Engineer: The target is a DUF721 domain-containing protein from Gammaproteobacteria: MKHISEVLKNNLSNFKNISESLDKKTIILKSLKKNMGDLGQHITAAYLEKNNTLIIESINSEASSRIRFEELRIKKICEQLGFVPKKIKCLVKQGY

The starting nanobody, numbered sequentially like the target, is: QVQLQESGGGLVQAGGSLRLSCAASRSLAGVNFTNWYRQPPGMQRELVATIVNLGTTVYADSVKGRFTISRDRARNTVYLQMNSLKPEDTGVYYCNAIRRNLRTGRVYDYWGQGTQVTVSS

A model of the two together, with the target as the first chain:
């Protein structure tokens, strides 16, 4: 039998450190770009804020408006990534 | 409970290839992420590659273009194809699976025992 008790203890005690080692912003962004067709090309950033709001930044207001209509598709993608955002907020990337 | 077992490590010359396997004791369908980490001699464990349930893959910059993570859902197995190996790739390679319970927010983190990869110059 492998050392299941040691693995479980490490999982619980190191949860925050291991979770922080994952490149969550990159995973979220790539998953949205891969699974949202042509609209995905207009997403420039995606990240989860502390209040469980998913921020999606896009290149312009047209893309931002189109993304707002995809809320159910975005939530399904998030569920596959292990979270359910409370709110999705679509922004145009500053400096454009 | 998910048990993970790595295999496929060994000694290989620089420029060579290896394929690592991570066999899971049960379906990975509820697992959000499956990762490969490596621990070089005398160094901390570092993330090498990630595959998410949706199929999205992410790689460390040091292995992009050389390593490919993939999976066989029917065999509950995740692979790491390592090409163009360098001495710097030497280390113990660990398979890791992460599942988050969406209702409670609790995270479960499973690790294999590791498999040694040694790349000689």
């Amino acid at each position: 039998m492998k050392h299941i008790s040691e693995v479980l203890k490490n999982n619980l005690s190191n949860f925050k450190n291991i979770s922080e080692s994952l490149d969550k912003k990159t995973i979220i962004l790539k998953s949205l770009k891969k699974n949202m067709g042509d609209l995905g090309q207009h997403i420039t950033a995606a990240y989860l804020e502390k209040n469980n709001t998913l921020i999606i930044e896009s290149i312009n207001s047209e893309a931002s408006s189109r993304i707002r209509f995809e809320e159910l598709r975005i939530k399904k993608i998030c569920e596959q990534l292990g979270f359910v955002p409370k709110k999705i907020k679509c922004l145009v990337k500053q400096g454009y | 409970q998910v048990q993970l077992q790595e295999s496929g490590g060994g000694l290989v010359q620089a420029g060579g290839s290896l394929r690592l396997s991570c066999a899971a004791s049960r379906s990975l369908a509820g697992v959000n992420f499956t990762n490969w980490y490596r621990q070089p001699p005398g160094m901390q464990r570092e993330l090498v590659a990630t595959i998410v349930n949706l199929g999205t893959t992410v790689y460390a910059d040091s292995v992009k273009g050389r390593f490919t993570i993939s999976r066989d859902r029917a065999r509950n197995t995740v692979y790491l194809q390592m090409n163009s190996l360098k001495p710097e790739d030497t280390g113990v390679y660990y398979c890791n699976a992460i599942r988050r319970n969406l209702r409670t927010g609790r995270v479960y983190d499973y690790w294999g025992q590791g498999t040694q990869v040694t790349v000689s110059s």

Analyst: All structures and binding outcomes here are computer predictions, not measurements.

Engineer: What happens with leucine 54 to proline in CDR2 and isoleucine 98 to leucine in CDR3?

Analyst: The pair is predicted to be damaging, so the starting design remains the baseline. Originally, Leu54 rests against the target's Ile77 and Gln80, while Ile98 grazes its Ile18 and Leu22. The candidate has no reliable placement, leaving the cause unclear.

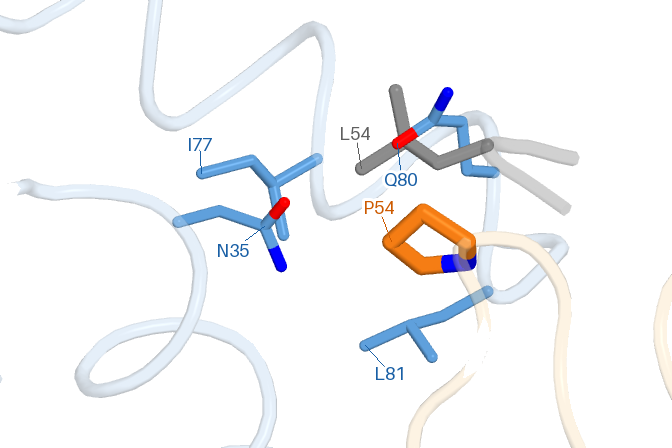
Leucine 54 to proline near Ile77, Gln80 and Leu81, with old side chains gray, new ones orange and target residues blue. These views use one predicted model apiece and draw its polar contacts as dashes; the text counts only contacts that most of the models share.

Engineer: How about glycine 55 to aspartate and threonine 56 to glutamine, both in CDR2?

Analyst: That gives a poorer predicted binder. In the baseline, Gly55's backbone hydrogen-bonds to the target's Lys34, and Thr56 touches its Lys30 and bonds to Ser31. Aspartate might seem suited to those lysines, but no dependable pose emerges to show it pairing with either.

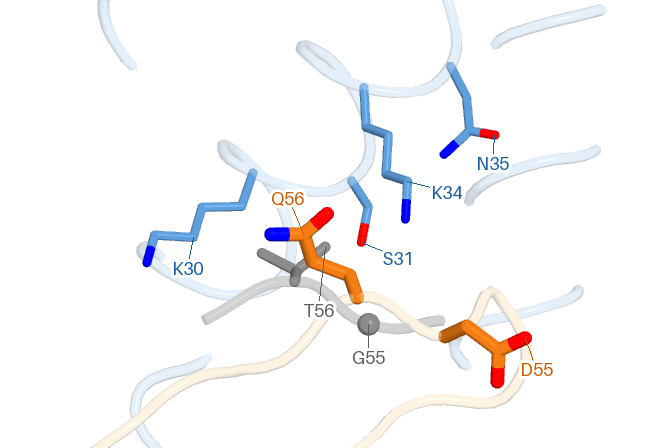
The swaps at 55 and 56 beside the target's Lys30, Ser31 and Lys34.

Engineer: And asparagine 53 to serine with threonine 56 to valine, in that same loop?

Analyst: These are predicted to stabilize the complex and become the baseline. The binder shifts, with Ser53 keeping a hydrogen bond to the target's Gln80 and adding one to its backbone. Val56 gives up threonine's bond to Ser31 and lies against the target's Lys30, Ser31 and Lys34. Lysine's long hydrocarbon stem may suit a nonpolar neighbor, though either swap could explain the gain.

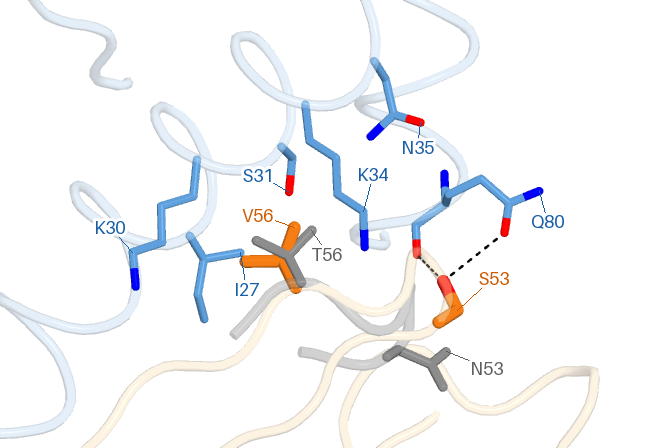
The swaps at 53 and 56 with the target's Lys30, Ser31, Lys34 and Gln80.

Engineer: What about serine 53 to threonine and leucine 54 to arginine?

Analyst: The candidate is a far poorer predicted binder, with no trustworthy pose. Ser53 had bonded to the target's Gln80, and Leu54 had touched Ile77 and Gln80. A long, charged arginine may fit that partly hydrophobic spot badly, but threonine's added branch could also matter.

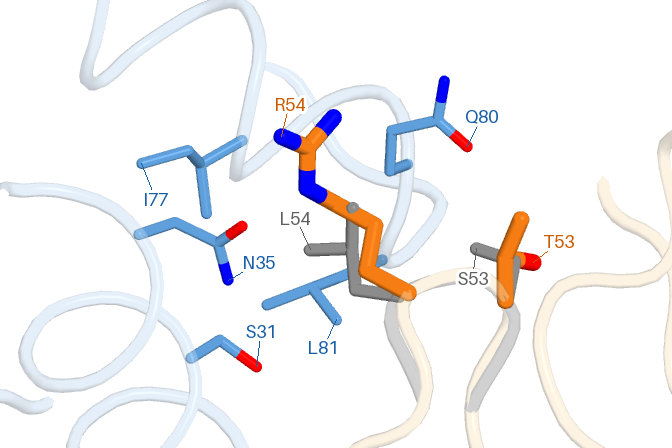
The swaps at 53 and 54, overlaid on the earlier pose near the target's Ile77 and Gln80.

Engineer: In CDR3, how do arginine 99 to serine and valine 107 to aspartate fare?

Analyst: They are computed to be favorable, and both carry forward. Neither old residue holds a steady contact in the baseline. In the shifted pose, Asp107 and Arg100 meet the target's Phe15, and Ser99 brushes it. The binder's Asp109 also reaches Asn14, while Arg100 loses a backbone bond to Gly82. Aspartate is no obvious partner for an aromatic ring, so the benefit may come from repositioning the loop.

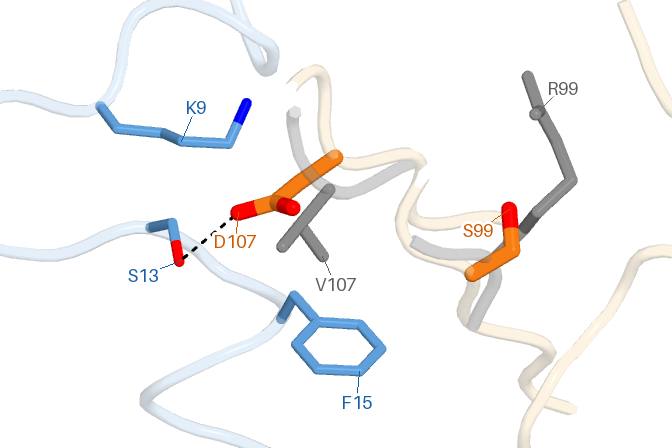
The swaps at 99 and 107 near the target's Phe15, with the old binder overlaid on the new pose.

Engineer: Suppose CDR2 takes valine 52 to threonine and leucine 54 to proline?

Analyst: This is a better predicted binder and the new baseline. Position 52 moves from the target's Ile27 to Leu81. Leu54 had touched Gln80 and made a backbone bond to Lys34; Pro54 nestles among the target's Ser31, Ile77, Gln80 and Leu81, its backbone bonding to Asn35. The compact ring may fill this niche and steady the loop. Proline's earlier setback came with a different partner swap and baseline, so context seems to matter.

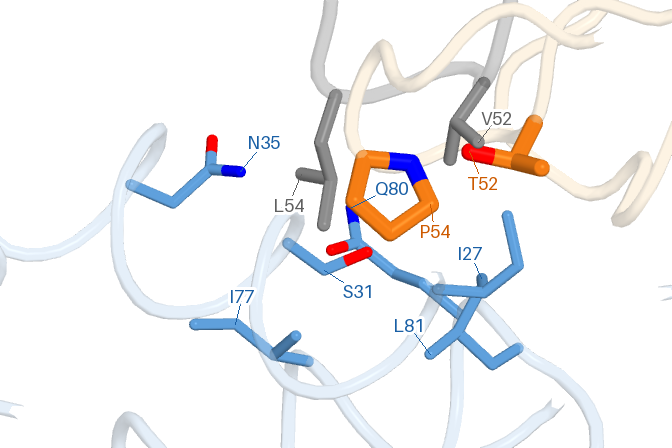
The swaps at 52 and 54 among the target's Ile27, Ser31, Asn35, Ile77, Gln80 and Leu81.

Engineer: What of phenylalanine 33 to methionine in CDR1, with glycine 55 to glutamate?

Analyst: Together they are predicted to destabilize the complex severely. Phe33 spans the target's Phe15, Ile18 and Leu22, but Met33 misses Leu22. Glu55 engages the target's Lys34 more than glycine did, yet the pose moves and the binder's Val58, Ile98 and Asp107 lose contacts. Flexible methionine may cover the hydrophobic patch less well than a flat ring.

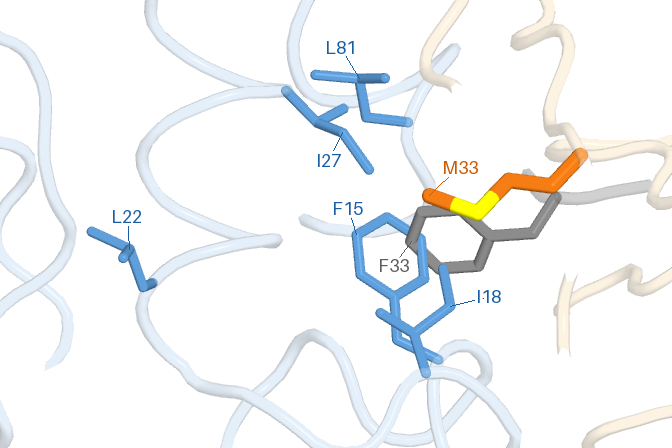
Phenylalanine 33 to methionine beside the target's Phe15, Ile18 and Leu22.

Engineer: And serine 53 to asparagine, paired with isoleucine 98 to leucine?

Analyst: That combination is predicted to be advantageous and replaces the baseline. Asn53 still touches the target's Gln80, without serine's hydrogen bond. Leu98 meets the target's Asn14, Phe15 and Ile18, just as isoleucine did, and the binder's Trp111 leaves Leu8. These contacts don't explain the improvement.

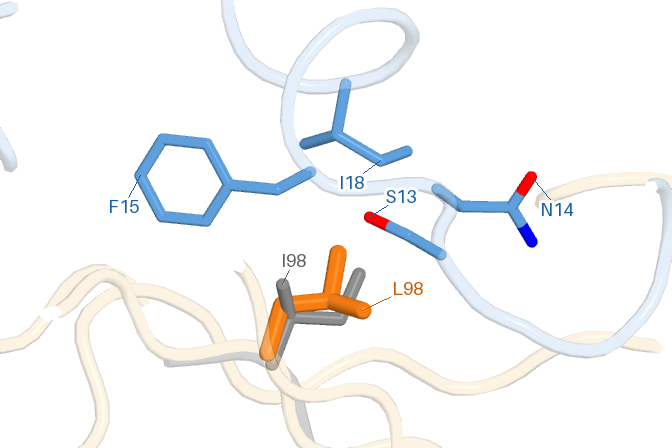
Isoleucine 98 to leucine against the target's Asn14, Phe15 and Ile18.

Engineer: How does asparagine 53 to serine do alongside proline 54 to tryptophan?

Analyst: It is computed to be strongly unfavorable, although both new residues hydrogen-bond to the target's Gln80. Trp54 reaches the target's Lys76 but loses proline's contacts with Ser31 and Leu81 and its backbone bond to Asn35. Since serine served in earlier baselines, the bulky tryptophan is the likelier cause.

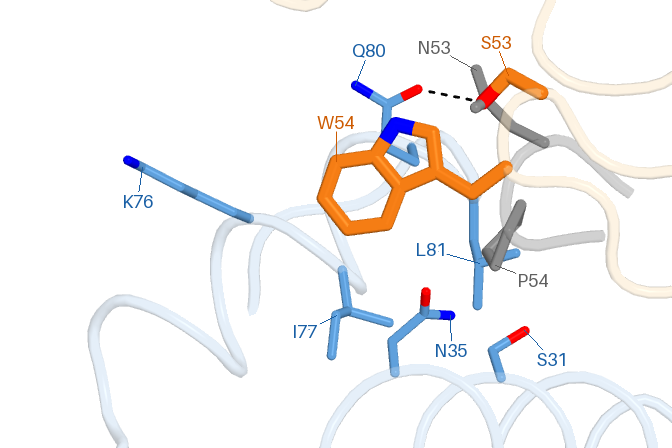
The swaps at 53 and 54 near the target's Asn35, Lys76, Ile77 and Gln80.

Engineer: What about asparagine 35 to tyrosine in CDR1 and arginine 100 to tryptophan in CDR3?

Analyst: Predicted binding is much poorer. The binder's Asn35 had only skimmed the target's Ile18, and Arg100 had leaned on Phe15. Two large rings might crowd that surface, but without a credible pose this is conjecture.

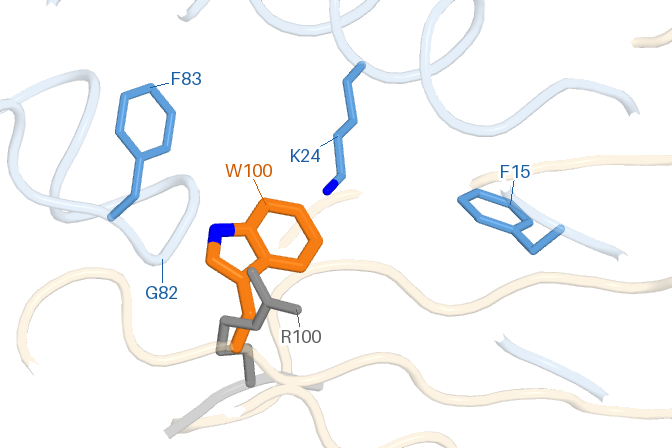
Arginine 100 to tryptophan near the target's Phe15, Gly82 and Phe83.

Engineer: And serine 99 to aspartate with aspartate 109 to asparagine, both in CDR3?

Analyst: The predicted damage is large. Position 99 still only grazes the target's Phe15. Asn109 trades faint contacts with the target's Leu12 and Asn14 for Asn11, and the binder's Val56 loses Ile27. Such modest changes hardly account for the drop; moving the negative charge may disturb the loop.

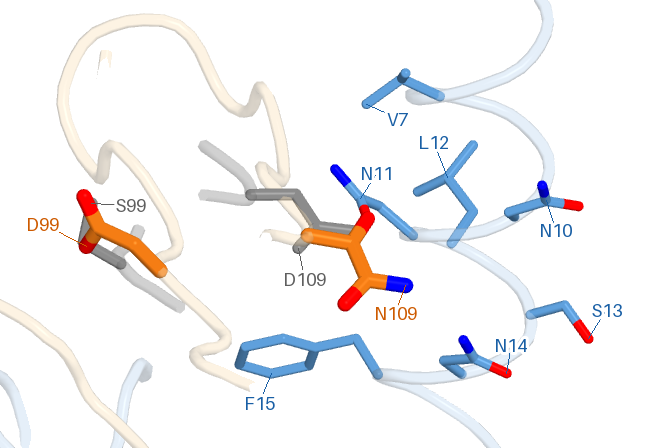
The swaps at 99 and 109 beside the target's Asn11, Leu12, Asn14 and Phe15.

Engineer: What follows from asparagine 35 to glutamate and aspartate 109 to phenylalanine?

Analyst: They are predicted to destabilize the complex greatly. Glu35 lacks even asparagine's light touch on the target's Ile18. Phe109 finds the target's Val7, Leu8 and Asn11, but the binder shifts: Asn32 and Leu98 leave Phe15, and Phe33 leaves Leu22. New peripheral contacts seem a poor trade for central ones.

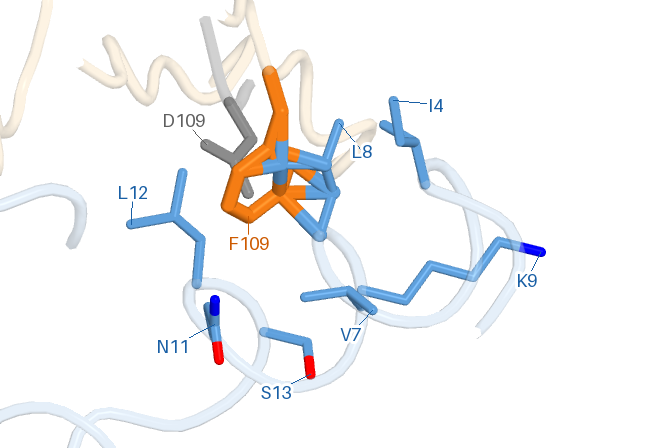
Aspartate 109 to phenylalanine near the target's Val7, Leu8 and Asn11.

Engineer: How about phenylalanine 33 to valine with proline 54 to leucine?

Analyst: This candidate is a much poorer predicted binder, and its pose shifts. Phe33 covers the target's Phe15, Ile18, Ser19 and Leu22, whereas Val33 scarcely reaches Ile18, probably because it is too short. Leu54 keeps the target's Ile77, Gln80 and Leu81 but loses Ser31 and the bond to Asn35.

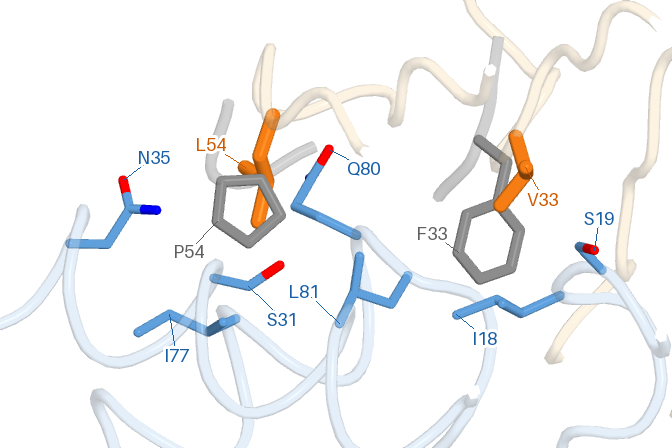
The swaps at 33 and 54 with the target's Ile18, Ser19, Ile77, Gln80 and Leu81.

Engineer: And valine 58 to aspartate, at the edge of CDR2, with leucine 98 to tryptophan?

Analyst: That pair is computed to be highly unfavorable. Asp58 still touches the target's Leu22, placing a charge against a greasy side chain. Trp98 keeps the target's Asn14 and Phe15 but loses Ile18, and the displaced binder's Phe33 slips off Leu22. Charge, bulk or both could be responsible.

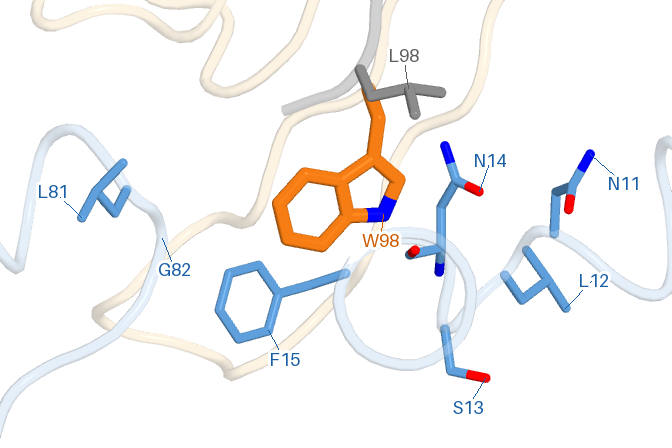
Leucine 98 to tryptophan beside the target's Asn14 and Phe15.

Engineer: What about phenylalanine 33 to isoleucine, plus leucine 102 to histidine in CDR3?

Analyst: These are predicted to be very damaging, and no convincing pose forms. They remove both the ring at 33 and a leucine that lies against the target's Glu79, Gly82, Phe83 and Val84. The more polar histidine may suit that patch less well, though its share is unknown.

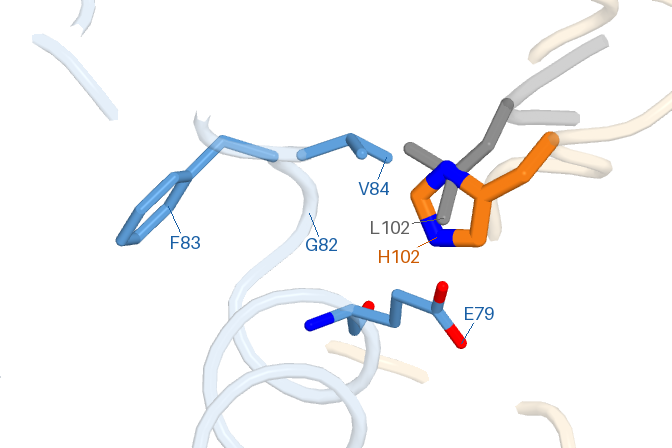
Leucine 102 to histidine, overlaid on the earlier pose near the target's Glu79, Gly82, Phe83 and Val84.

Engineer: How do phenylalanine 33 to leucine and aspartate 109 to isoleucine compare with the baseline?

Analyst: They make a far poorer predicted binder. Of phenylalanine's target partners, Leu33 retains only Leu22. Ile109 reaches the target's Asn11, while the binder's Asn32 loses Phe15 and Leu47 loses Ile18. Hydrophobicity alone appears insufficient at 33, although every replacement has come with another swap.

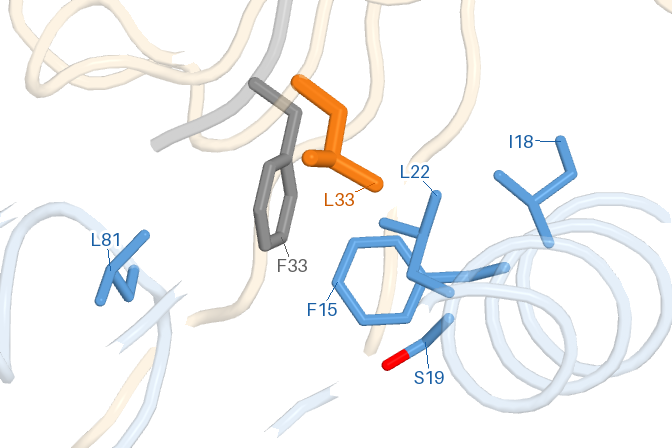
Phenylalanine 33 to leucine near the target's Phe15, Ile18, Ser19 and Leu22.

Engineer: And glycine 55 to arginine with leucine 98 to isoleucine?

Analyst: The pair is computed to be very unfavorable and yields no reliable pose. Gly55 had brushed the target's Lys34, and Leu98 had met Asn14, Phe15 and Ile18. Isoleucine appeared in earlier baselines, so arginine is more suspect. Acidic replacements at 55 also accompanied losses, suggesting that the loop needs glycine's small size or backbone freedom.

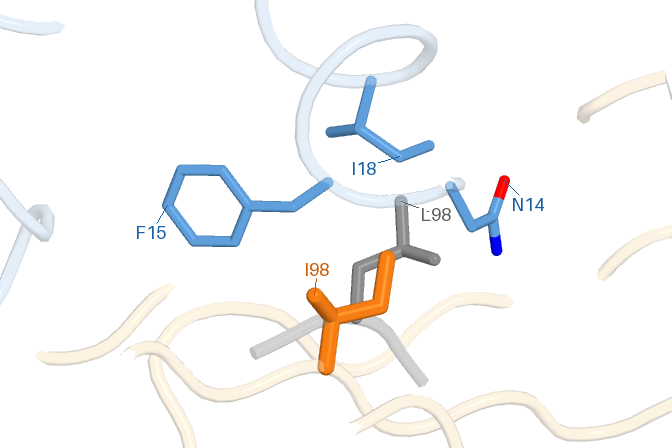
Leucine 98 to isoleucine beside the target's Asn14, Phe15 and Ile18.

Engineer: Which design comes out best overall?

Analyst: The baseline carrying Thr52, Pro54, Val56, Leu98, Ser99 and Asp107, with Asn53 restored. It is a far better predicted binder than the start, with a confidently modelled interface: QVQLQESGGGLVQAGGSLRLSCAASRSLAGVNFTNWYRQPPGMQRELVATITNPGVTVYADSVKGRFTISRDRARNTVYLQMNSLKPEDTGVYYCNALSRNLRTGRDYDYWGQGTQVTVSS

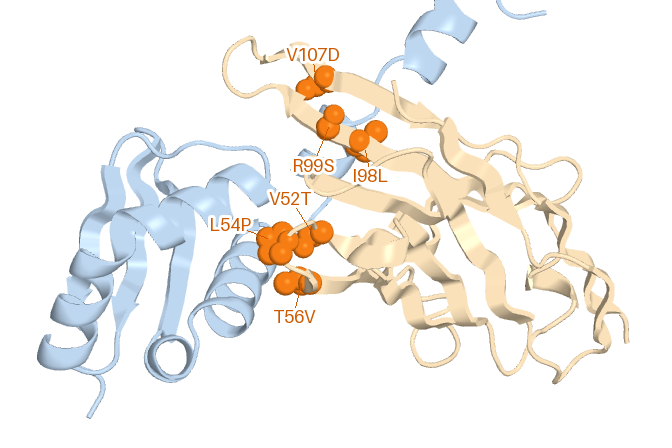
The final complex, with the target pale blue, the binder pale orange and side chains differing from the start as orange spheres.

Engineer: So what does this target want from a binder?

Analyst: The predictions favor close, largely nonpolar packing. The target's Phe15, Ile18 and Leu22 are covered by the binder's aromatic Phe33, supported by aliphatic Leu47, Val58 and Leu98, with Arg100 and Asp107 also meeting Phe15. In CDR2, compact side chains fare best: Pro54 against the target's Ile77, Gln80 and Leu81, Thr52 beside Leu81, and Val56 against Ile27, Lys30 and Ser31. The binder's Asn32 hydrogen-bonds to the backbone of Glu79 and Gln80, while Leu102 covers the target's Gly82 to Val84.

They also favor keeping the binder's Asn35, Gly55 and Asp109, and disfavor nonaromatic residues at 33, tryptophan at 54, 98 or 100, and charge at 54, 55 or 58. Because every swap came in a pair, these individual preferences remain inferences.